The target was a bacterial DUF488 family protein.

Target sequence: MNIQIKRIYTAPSPSDGTRILVDRLWPRGLKKEDAKIDFWAKDVTPSNELRKWYHEDMEHRWDEFQRRYQNELNEHHEQLEQLRGMMEDKKVTLLTAAKNELRNHVIILKQLLEK

Starting nanobody sequence: QVQLQESGGGLVQPGGSLRLSCAASGFTFSSYAMYWVRQAPEKGLEWVSTILADASNKYYKDSVKGRFTVSRDNAKNTLYLQMNSLKPEDAAQYYCATDVDTDGGQERYRGQGTQVTVSS

Folding the sequences together gives this model.
Amino acid sequence: MNIQIKRIYTAPSPSDGTRILVDRLWPRGLKKEDAKIDFWAKDVTPSNELRKWYHEDMEHRWDEFQRRYQNELNEHHEQLEQLRGMMEDKKVTLLTAAKNELRNHVIILKQLLEK
Amino acid sequence: QVQLQESGGGLVQPGGSLRLSCAASGFTFSSYAMYWVRQAPEKGLEWVSTILADASNKYYKDSVKGRFTVSRDNAKNTLYLQMNSLKPEDAAQYYCATDVDTDGGQERYRGQGTQVTVSS
């Protein structure tokens, strides 16, 4: 299973395979025709409530954010199975506007999909 | 307004075949990925297959690979699921679905479903 994570603002590459946006809102300043998104997986994004709570203190809330986000994902089994199915035969790139490449929801989502 | 209507379900013996159709209206069908989900009694929704707007990109749940084929006719706004070698575990209400862009996000749409029953 080969899952890459990229910022949506990094130029698309043919090596990206299937390009999946995993943010709840559309990226600012990016036209849809330029984004080259094959699928937008909204159900597996953090709820607005969770995102706002995390942003209030990202330095100290990362561990609890991971736990709460995993709990939210348990309610979206259907879209998780859809994503796993899309990854079996082809490379997938998960796309996010998140700036912190080490601590974002896509890191957690990737770990869950790889189980 | 977005409308999806499934048809083609029925009763079939194990090993038999059915072809499901999904008639779509109220959105630009050719611009959106389409997918099939199913629900057996007392179970949650289960993803079955996805086809991207580019109809050549198709994906399947492991248990249906080689038996089911998803396709679409963008000129007729119709999604299809060809189901071959049907098994009792395939019995379910089948729904077509899509996520259509609206103001500020996507909205999920799903039809009423069509029943597939597999019995000897």
């Amino acid at each position: 299973m080969n899952i890459q994570i990229k910022r949506i603002y990094t130029a698309p590459s043919p090596s990206d395979g299937t390009r999946i946006l995993v943010d709840r809102l559309w990226p600012r300043g990016l036209k849809k025709e330029d984004a080259k998104i094959d699928f937008w997986a909204k159900d597996v994004t953090p709820s607005n409530e969770l995102r706002k709570w995390y942003h209030e203190d990202m330095e100290h809330r990362w561990d609890e954010f991971q736990r709460r986000y995993q709990n939210e994902l348990n309610e979206h089994h259907e879209q998780l199975e859809q994503l796993r199915g899309m990854m079996e035969d082809k490379k997938v790139t998960l796309l996010t506007a998140a700036k912190n490449e080490l601590r974002n929801h896509v890191i957690i989502l990737k770990q869950l999909l790889e189980k | 307004q977005v409308q999806l209507q499934e048809s083609g379900g029925g009763l079939v013996q194990p090993g038999g075949s059915l072809r499901l159709s999904c008639a779509a209206s109220g959105f630009t069908f050719s611009s959106y990925a389409m997918y099939w989900v199913r629900q057996a009694p007392e179970k949650g929704l289960e993803w079955v297959s996805t086809i991207l707007a580019d109809a050549s990109n198709k994906y399947y749940k492991d248990s249906v690979k080689g038996r089911f084929t998803v396709s679409r006719d963008n000129a007729k706004n119709t999604l299809y699921l060809q189901m071959n070698s049907l098994k009792p575990e395939d019995a379910a209400q089948y729904y077509c679905a899509t996520d259509v862009d609206t103001d500020g996000g996507q909205e999920r749409y799903r039809g009423q479903g069509t029943q597939v029953t597999v019995s000897s």

All structures and binding outcomes described here were computed predictions, and none was measured experimentally.

## Mutant 1

Mutating binder threonine 50 to glutamine and tyrosine 59 to aspartate greatly worsened predicted binding. In the starting design, these CDR2 residues hydrogen-bonded to target Gln82 and Thr18, respectively, and Tyr59 also lay against target Met86 and Lys90. The mutant could not be placed reliably, and the starting design remained the template, the best design so far.

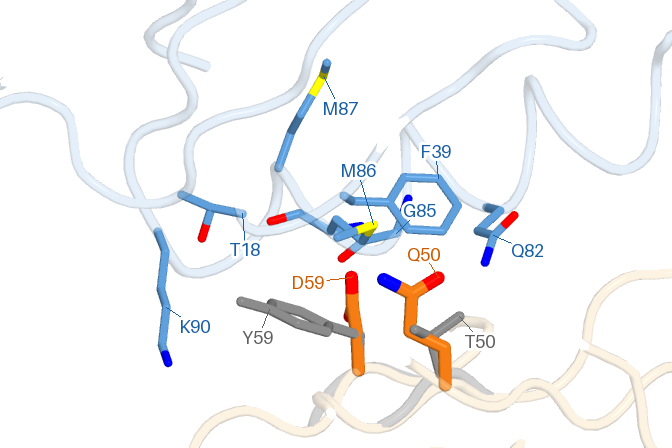
Tyrosine 59 to aspartate and threonine 50 to glutamine, overlaid on the template's pose near target Thr18, Gln82 and Met86, with old side chains gray, new ones orange and target residues blue. Only one of the repeated predictions is pictured each time, with dashes for its possible hydrogen bonds; the discussion ignores those that don't recur across predictions.

## Mutant 2

The predicted effect of tyrosine 59 to methionine on binding was negative. No dependable pose emerged, but methionine lacks both the ring and the hydroxyl that tyrosine offered to target Thr18, Met86 and Lys90. Hydrophobicity alone was apparently insufficient.

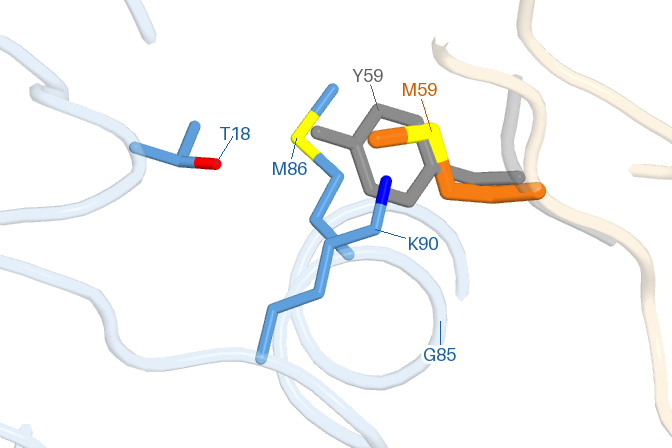
Tyrosine 59 to methionine, beside target Thr18, Met86 and Lys90.

## Mutant 3

Changing tyrosine 59 to isoleucine and arginine 108 to tyrosine greatly loosened the binder's predicted grip. Arg108, in CDR3, had formed a salt bridge with target Asp43, which neutral tyrosine cannot reproduce. That loss may have compounded the removal of the ring at 59, although the new contacts were uncertain.

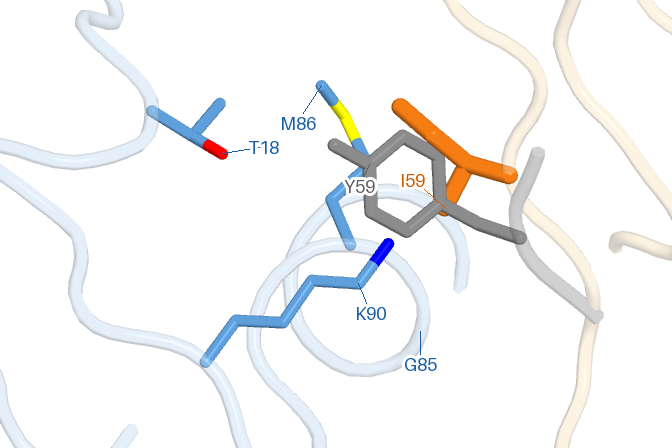
Tyrosine 59 to isoleucine, beside target Thr18, Met86 and Lys90.

## Mutant 4

Carrying leucine 52 to lysine and glutamine 106 to aspartate, the binder was severely impaired in predicted binding. Leu52 had rested against target Asp38, while Gln106 lay on target Trp40 and made a backbone hydrogen bond to Lys42. Charged replacements may suit these packing roles poorly, but no reliable pose showed this.

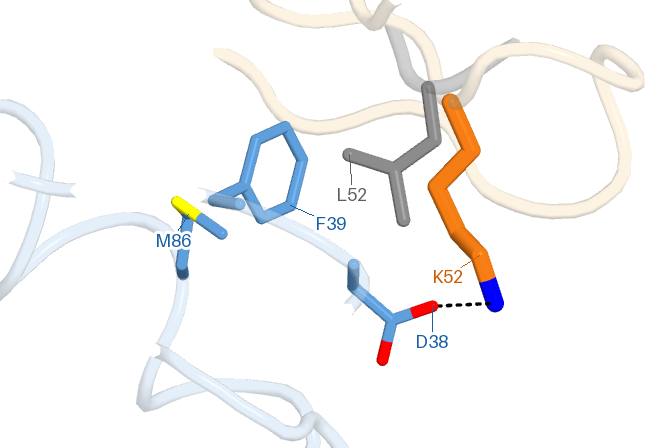
Leucine 52 to lysine, near target Asp38, Phe39 and Met86.

## Mutant 5

Tyrosine 59 to asparagine with arginine 108 to threonine sharply weakened predicted binding. The arrangement of the complex was unresolved. Asparagine was probably too small to cover target Met86 and Lys90, and threonine had no charge to offer target Asp43.

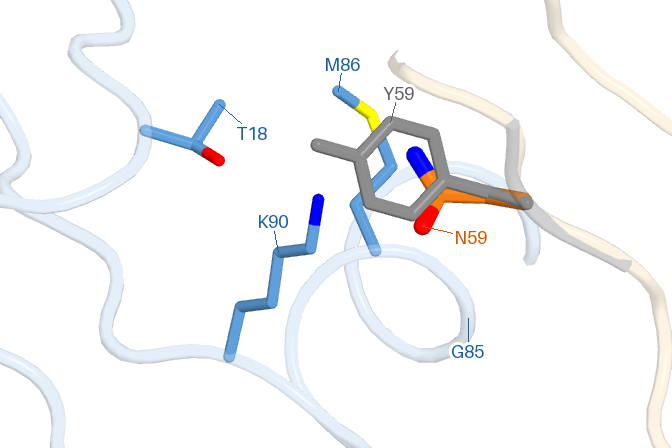
Tyrosine 59 to asparagine, overlaid on the template's pose near target Thr18, Met86 and Lys90.

## Mutant 6

Following mutation of leucine 52 to phenylalanine and tyrosine 59 to phenylalanine, the complex showed essentially unchanged predicted binding. Phe52 reached target Thr18, Phe39 and Met86 in addition to Asp38. Phe59 lost the hydrogen bond to target Thr18 but covered Gly85, Met86 and Lys90. The ring thus seemed more important than the hydroxyl, though the added packing at 52 could have masked a cost. Neither mutation was retained.

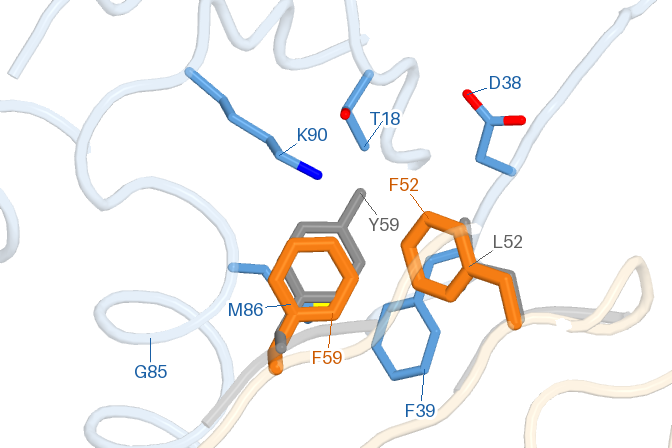
Tyrosine 59 and leucine 52 to phenylalanine, among target Thr18, Asp38, Phe39, Met86 and Lys90.

## Mutant 7

With leucine 52 to phenylalanine and tyrosine 59 to threonine, predicted binding worsened greatly. This binder, which had no trustworthy pose, differed from the preceding mutant only at position 59. The comparison suggested that a small hydroxyl-bearing residue could not replace an aromatic ring over target Met86 and Lys90.

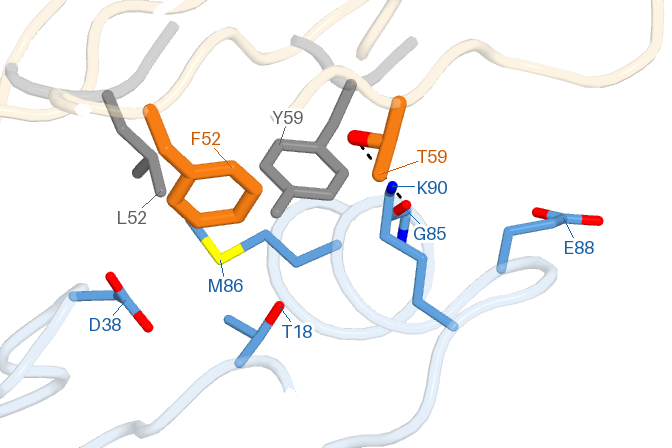
Tyrosine 59 to threonine and leucine 52 to phenylalanine, near target Thr18, Asp38, Met86 and Lys90.

## Mutant 8

The effect of leucine 52 to valine on computed binding was negative. Valine is one carbon shorter and may have fallen short of target Asp38, although the modelled complex was too uncertain to confirm this.

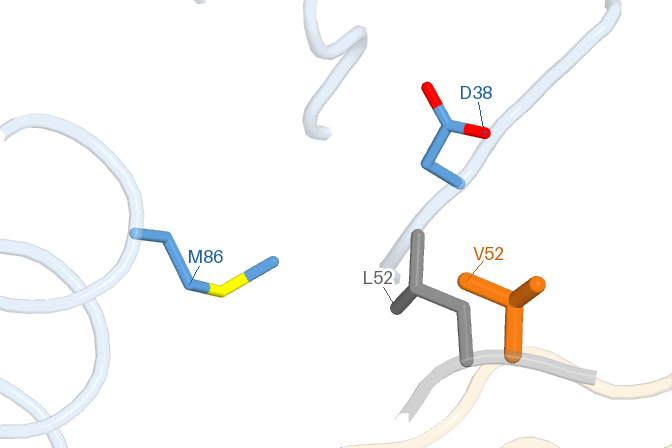
Leucine 52 to valine, beside target Asp38 and Met86.

## Mutant 9

The binder was altered by tyrosine 59 to methionine and aspartate 101 to glutamate, and its predicted grip loosened. Asp101 had formed a salt bridge with target Lys32. Glutamate kept the charge, but its contacts could not be assigned. Since Met59 alone gave a similar result, it may have accounted for the decline.

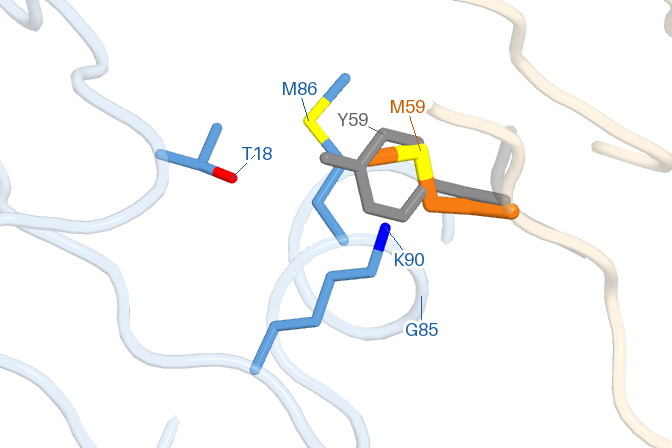
Tyrosine 59 to methionine, with target Thr18, Gly85, Met86 and Lys90.

## Mutant 10

Carrying tyrosine 59 to glutamine and glutamine 106 to methionine, the binder fell far below the template in predicted binding. No clear pose was obtained. Losing the ring over target Met86 and Lys90 was again a plausible cause, but a disturbance beside target Trp40 could not be excluded.

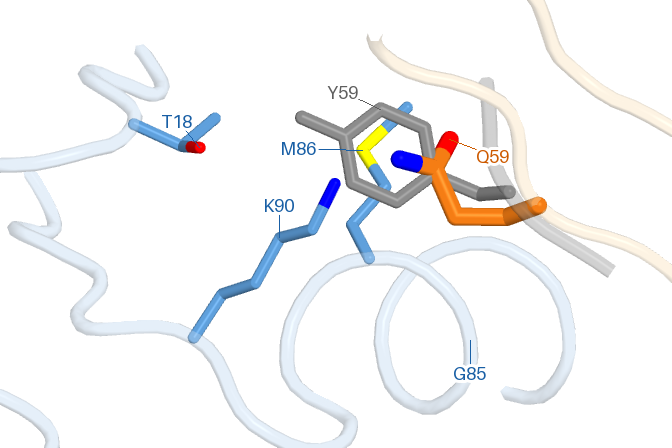
Tyrosine 59 to glutamine, beside target Thr18, Met86 and Lys90.

## Mutant 11

Alanine 33 to phenylalanine with glutamine 106 to phenylalanine weakened predicted binding. The original residues had contacted target Phe39 and Trp40, respectively. Aromatic neighbours can favor another ring, but there may have been too little room here; the positions of the new rings remained undetermined.

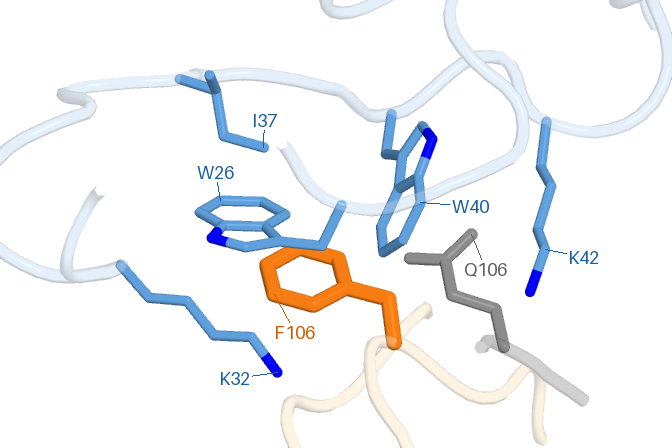
Glutamine 106 to phenylalanine, near target Trp26, Trp40 and Lys42.

## Mutant 12

Following tyrosine 59 to glutamate and glutamine 106 to aspartate, the complex showed severely impaired predicted binding. Both positions had adjoined target lysines, Lys90 and Lys42, yet the acids yielded no convincing pose. Nearby opposite charge apparently did not make up for the original packing.

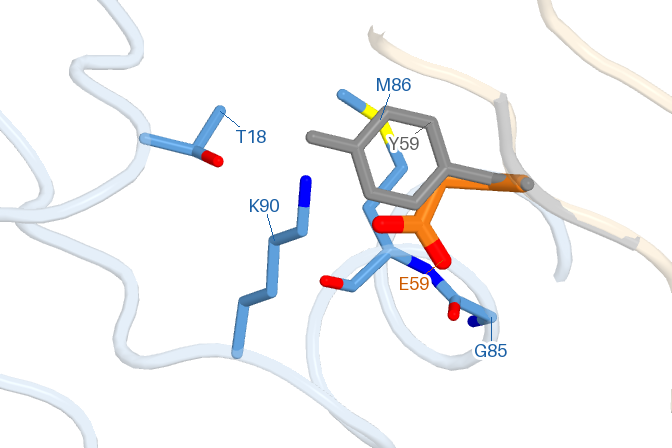
Tyrosine 59 to glutamate, overlaid on the template's pose near target Thr18, Met86 and Lys90.

## Mutant 13

With threonine 50 to tyrosine and glycine 105 to aspartate, predicted binding was far worse. Thr50 had hydrogen-bonded to target Gln82, whereas Gly105 only grazed target Lys42. Without a credible pose, crowding at 50 could not be distinguished from lost loop flexibility at 105.

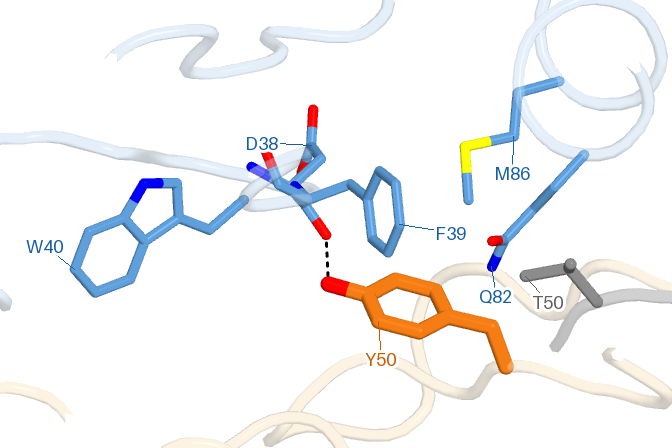
Threonine 50 to tyrosine, near target Phe39, Gln82 and Met86.

## Mutant 14

The predicted effect of threonine 50 to arginine and aspartate 99 to asparagine was strongly negative. Asp99 had made only marginal contact with target Gln79, and the mutant's placement was doubtful. Like glutamine and tyrosine, arginine may have been too large beside target Gln82, though none was tested alone. The starting design was still the template.

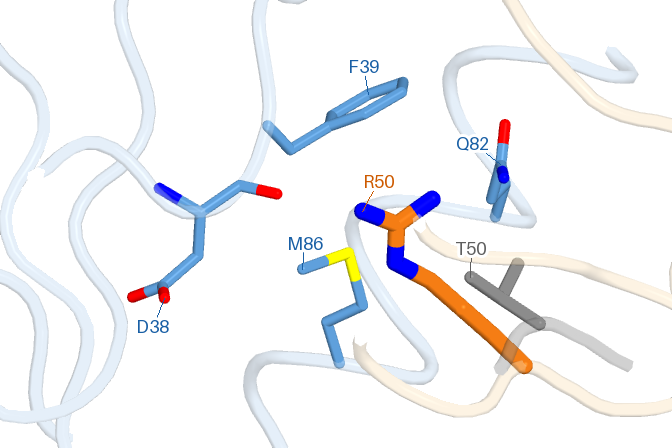
Threonine 50 to arginine, near target Asp38, Phe39, Gln82 and Met86.

## Mutant 15

Changing tyrosine 35 to histidine and arginine 108 to lysine tightened the binder's predicted grip. Tyr35 had merely brushed target Glu78 and Gln82, whereas the smaller His35 sat against Phe39 and hydrogen-bonded to Gln82. Lys108 preserved the salt bridge with target Asp43.

Elsewhere, binder Gln106 gained a hydrogen bond to the target's Trp40 backbone and packing against Lys42, while binder Ala33 and Val37 lost contact with target Phe39 and Glu78. Histidine's compact polar ring plausibly helped, but its contribution was not isolated. This mutant became the template.

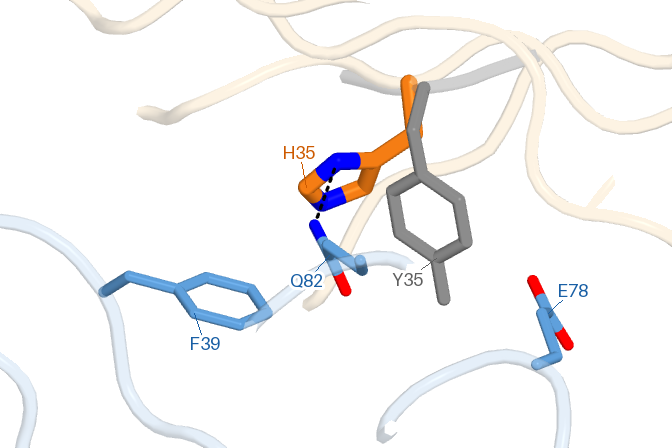
Tyrosine 35 to histidine, beside target Phe39, Glu78 and Gln82.

## Mutant 16

Carrying aspartate 101 to tyrosine, the binder surpassed the template in predicted binding. Asp101 had engaged only target Lys32, through packing and a salt bridge. Tyr101 gave up the charge but nestled against target Trp26, Lys32, Ile37 and Trp40, and covering this largely hydrophobic patch probably outweighed the ion pair.

Binder Tyr32 also met target Lys32, and binder Trp47 gained a backbone hydrogen bond to target Glu78. Contact with target Gly85 passed from binder Trp47 to Tyr59, and binder Lys65 lost a salt bridge with target Asp89. The mutation was carried forward.

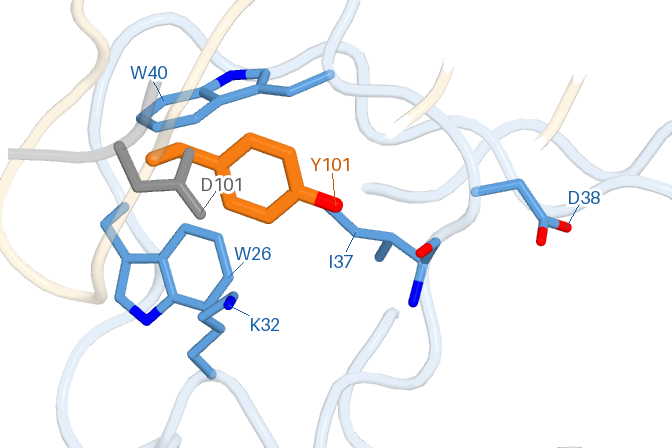
Aspartate 101 to tyrosine, among target Trp26, Lys32, Ile37 and Trp40.

## Mutant 17

Aspartate 99 to tyrosine with lysine 108 to arginine improved predicted binding. Asp99 had scarcely reached target Phe39, but Tyr99 lay against it and hydrogen-bonded to target Asp43. The restored Arg108 paired with target Glu78, where Lys108 had paired with Asp43.

Binder Trp47 regained target Gly85 but lost its bond to Glu78, and binder His35 and Thr50 lost theirs to target Gln82. Engaging both acids while adding aromatic packing apparently more than compensated, though neither mutation could be credited alone. Both entered the template.

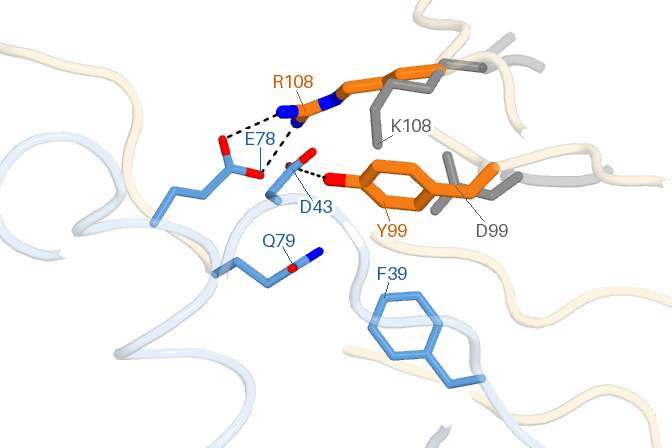
Aspartate 99 to tyrosine and lysine 108 to arginine, near target Phe39, Asp43 and Glu78.

## Mutant 18

Following lysine 58 to threonine and tyrosine 101 to aspartate, the complex showed greatly impaired predicted binding. Lys58 had no persistent contact, and Thr58 only skimmed target Lys90. Asp101 recovered the salt bridge with target Lys32 but surrendered the ring's packing and a backbone hydrogen bond.

Binder Tyr32, Asp103 and Gln106 also lost interactions with target Lys32, Trp26 and Trp40, respectively, although binder His35 and Thr50 again bonded to target Gln82. In light of mutant 16, removing the ring was the likelier cause. The template was kept.

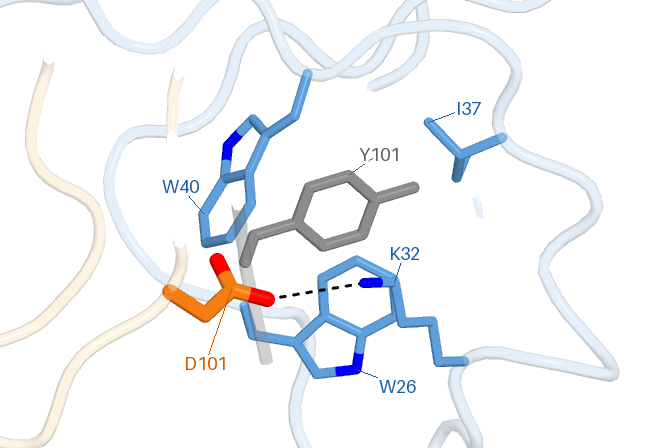
Tyrosine 101 to aspartate, among target Trp26, Lys32, Ile37 and Trp40.

## Mutant 19

With lysine 58 to tyrosine and aspartate 103 to tyrosine, predicted binding worsened. Tyr58 gained only a glancing contact with target Lys90, while Tyr103 lost the packing that Asp103 had made against target Trp26. Binder Tyr101 lost its backbone hydrogen bond to target Lys32, suggesting a shift in CDR3, although binder Thr50 regained its bond to target Gln82. Neither mutation was retained.

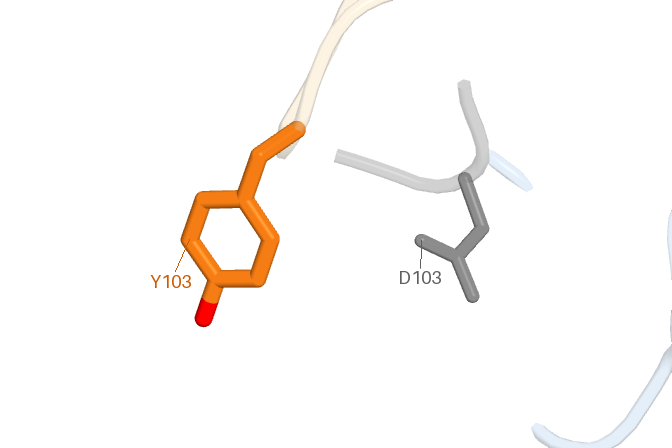
Aspartate 103 to tyrosine, with the template overlaid on the mutant's pose and no target residue near enough to be drawn.

## The preferred interface

The best design was mutant 17, which was predicted to bind far better than the starting nanobody and differed from it by His35, Tyr99 and Tyr101.

Final sequence: QVQLQESGGGLVQPGGSLRLSCAASGFTFSSYAMHWVRQAPEKGLEWVSTILADASNKYYKDSVKGRFTVSRDNAKNTLYLQMNSLKPEDAAQYYCATYVYTDGGQERYRGQGTQVTVSS

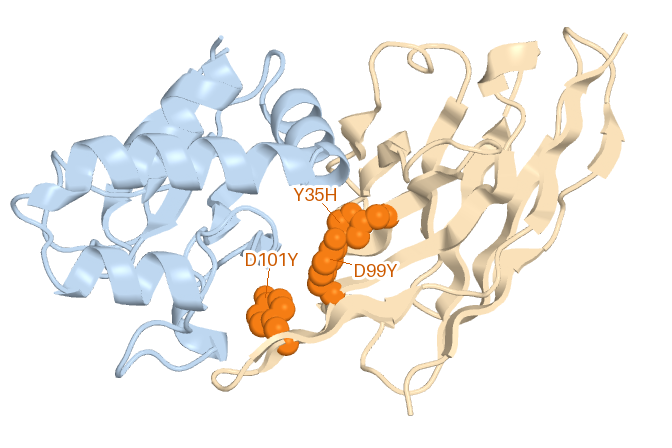
The final complex, with the target pale blue, the binder pale orange and side chains differing from the start as orange spheres.

The predictions favored aromatic binder residues at three sites: position 101 against target Trp26, Lys32, Ile37 and Trp40; position 59 over target Met86 and Lys90; and position 99 on target Phe39, where tyrosine also bonded to Asp43. These were accompanied by a compact histidine at 35, leucine at 52 against target Asp38, glutamine at 106 along target Trp40 and Lys42, and a positive charge at 108 for target Glu78 or Asp43. The binder's framework added Leu45 and Trp47 against the target helix bearing Glu78, and Lys65 opposite target Glu88.

The predictions disfavored non-aromatic residues at binder position 59, valine at 52 and aspartate at 101. Less certainly, because the mutations came in pairs, they also disfavored bulkier residues at 33, 50 and 103, lysine at 52, replacement of Gln106 and loss of the charge at 108.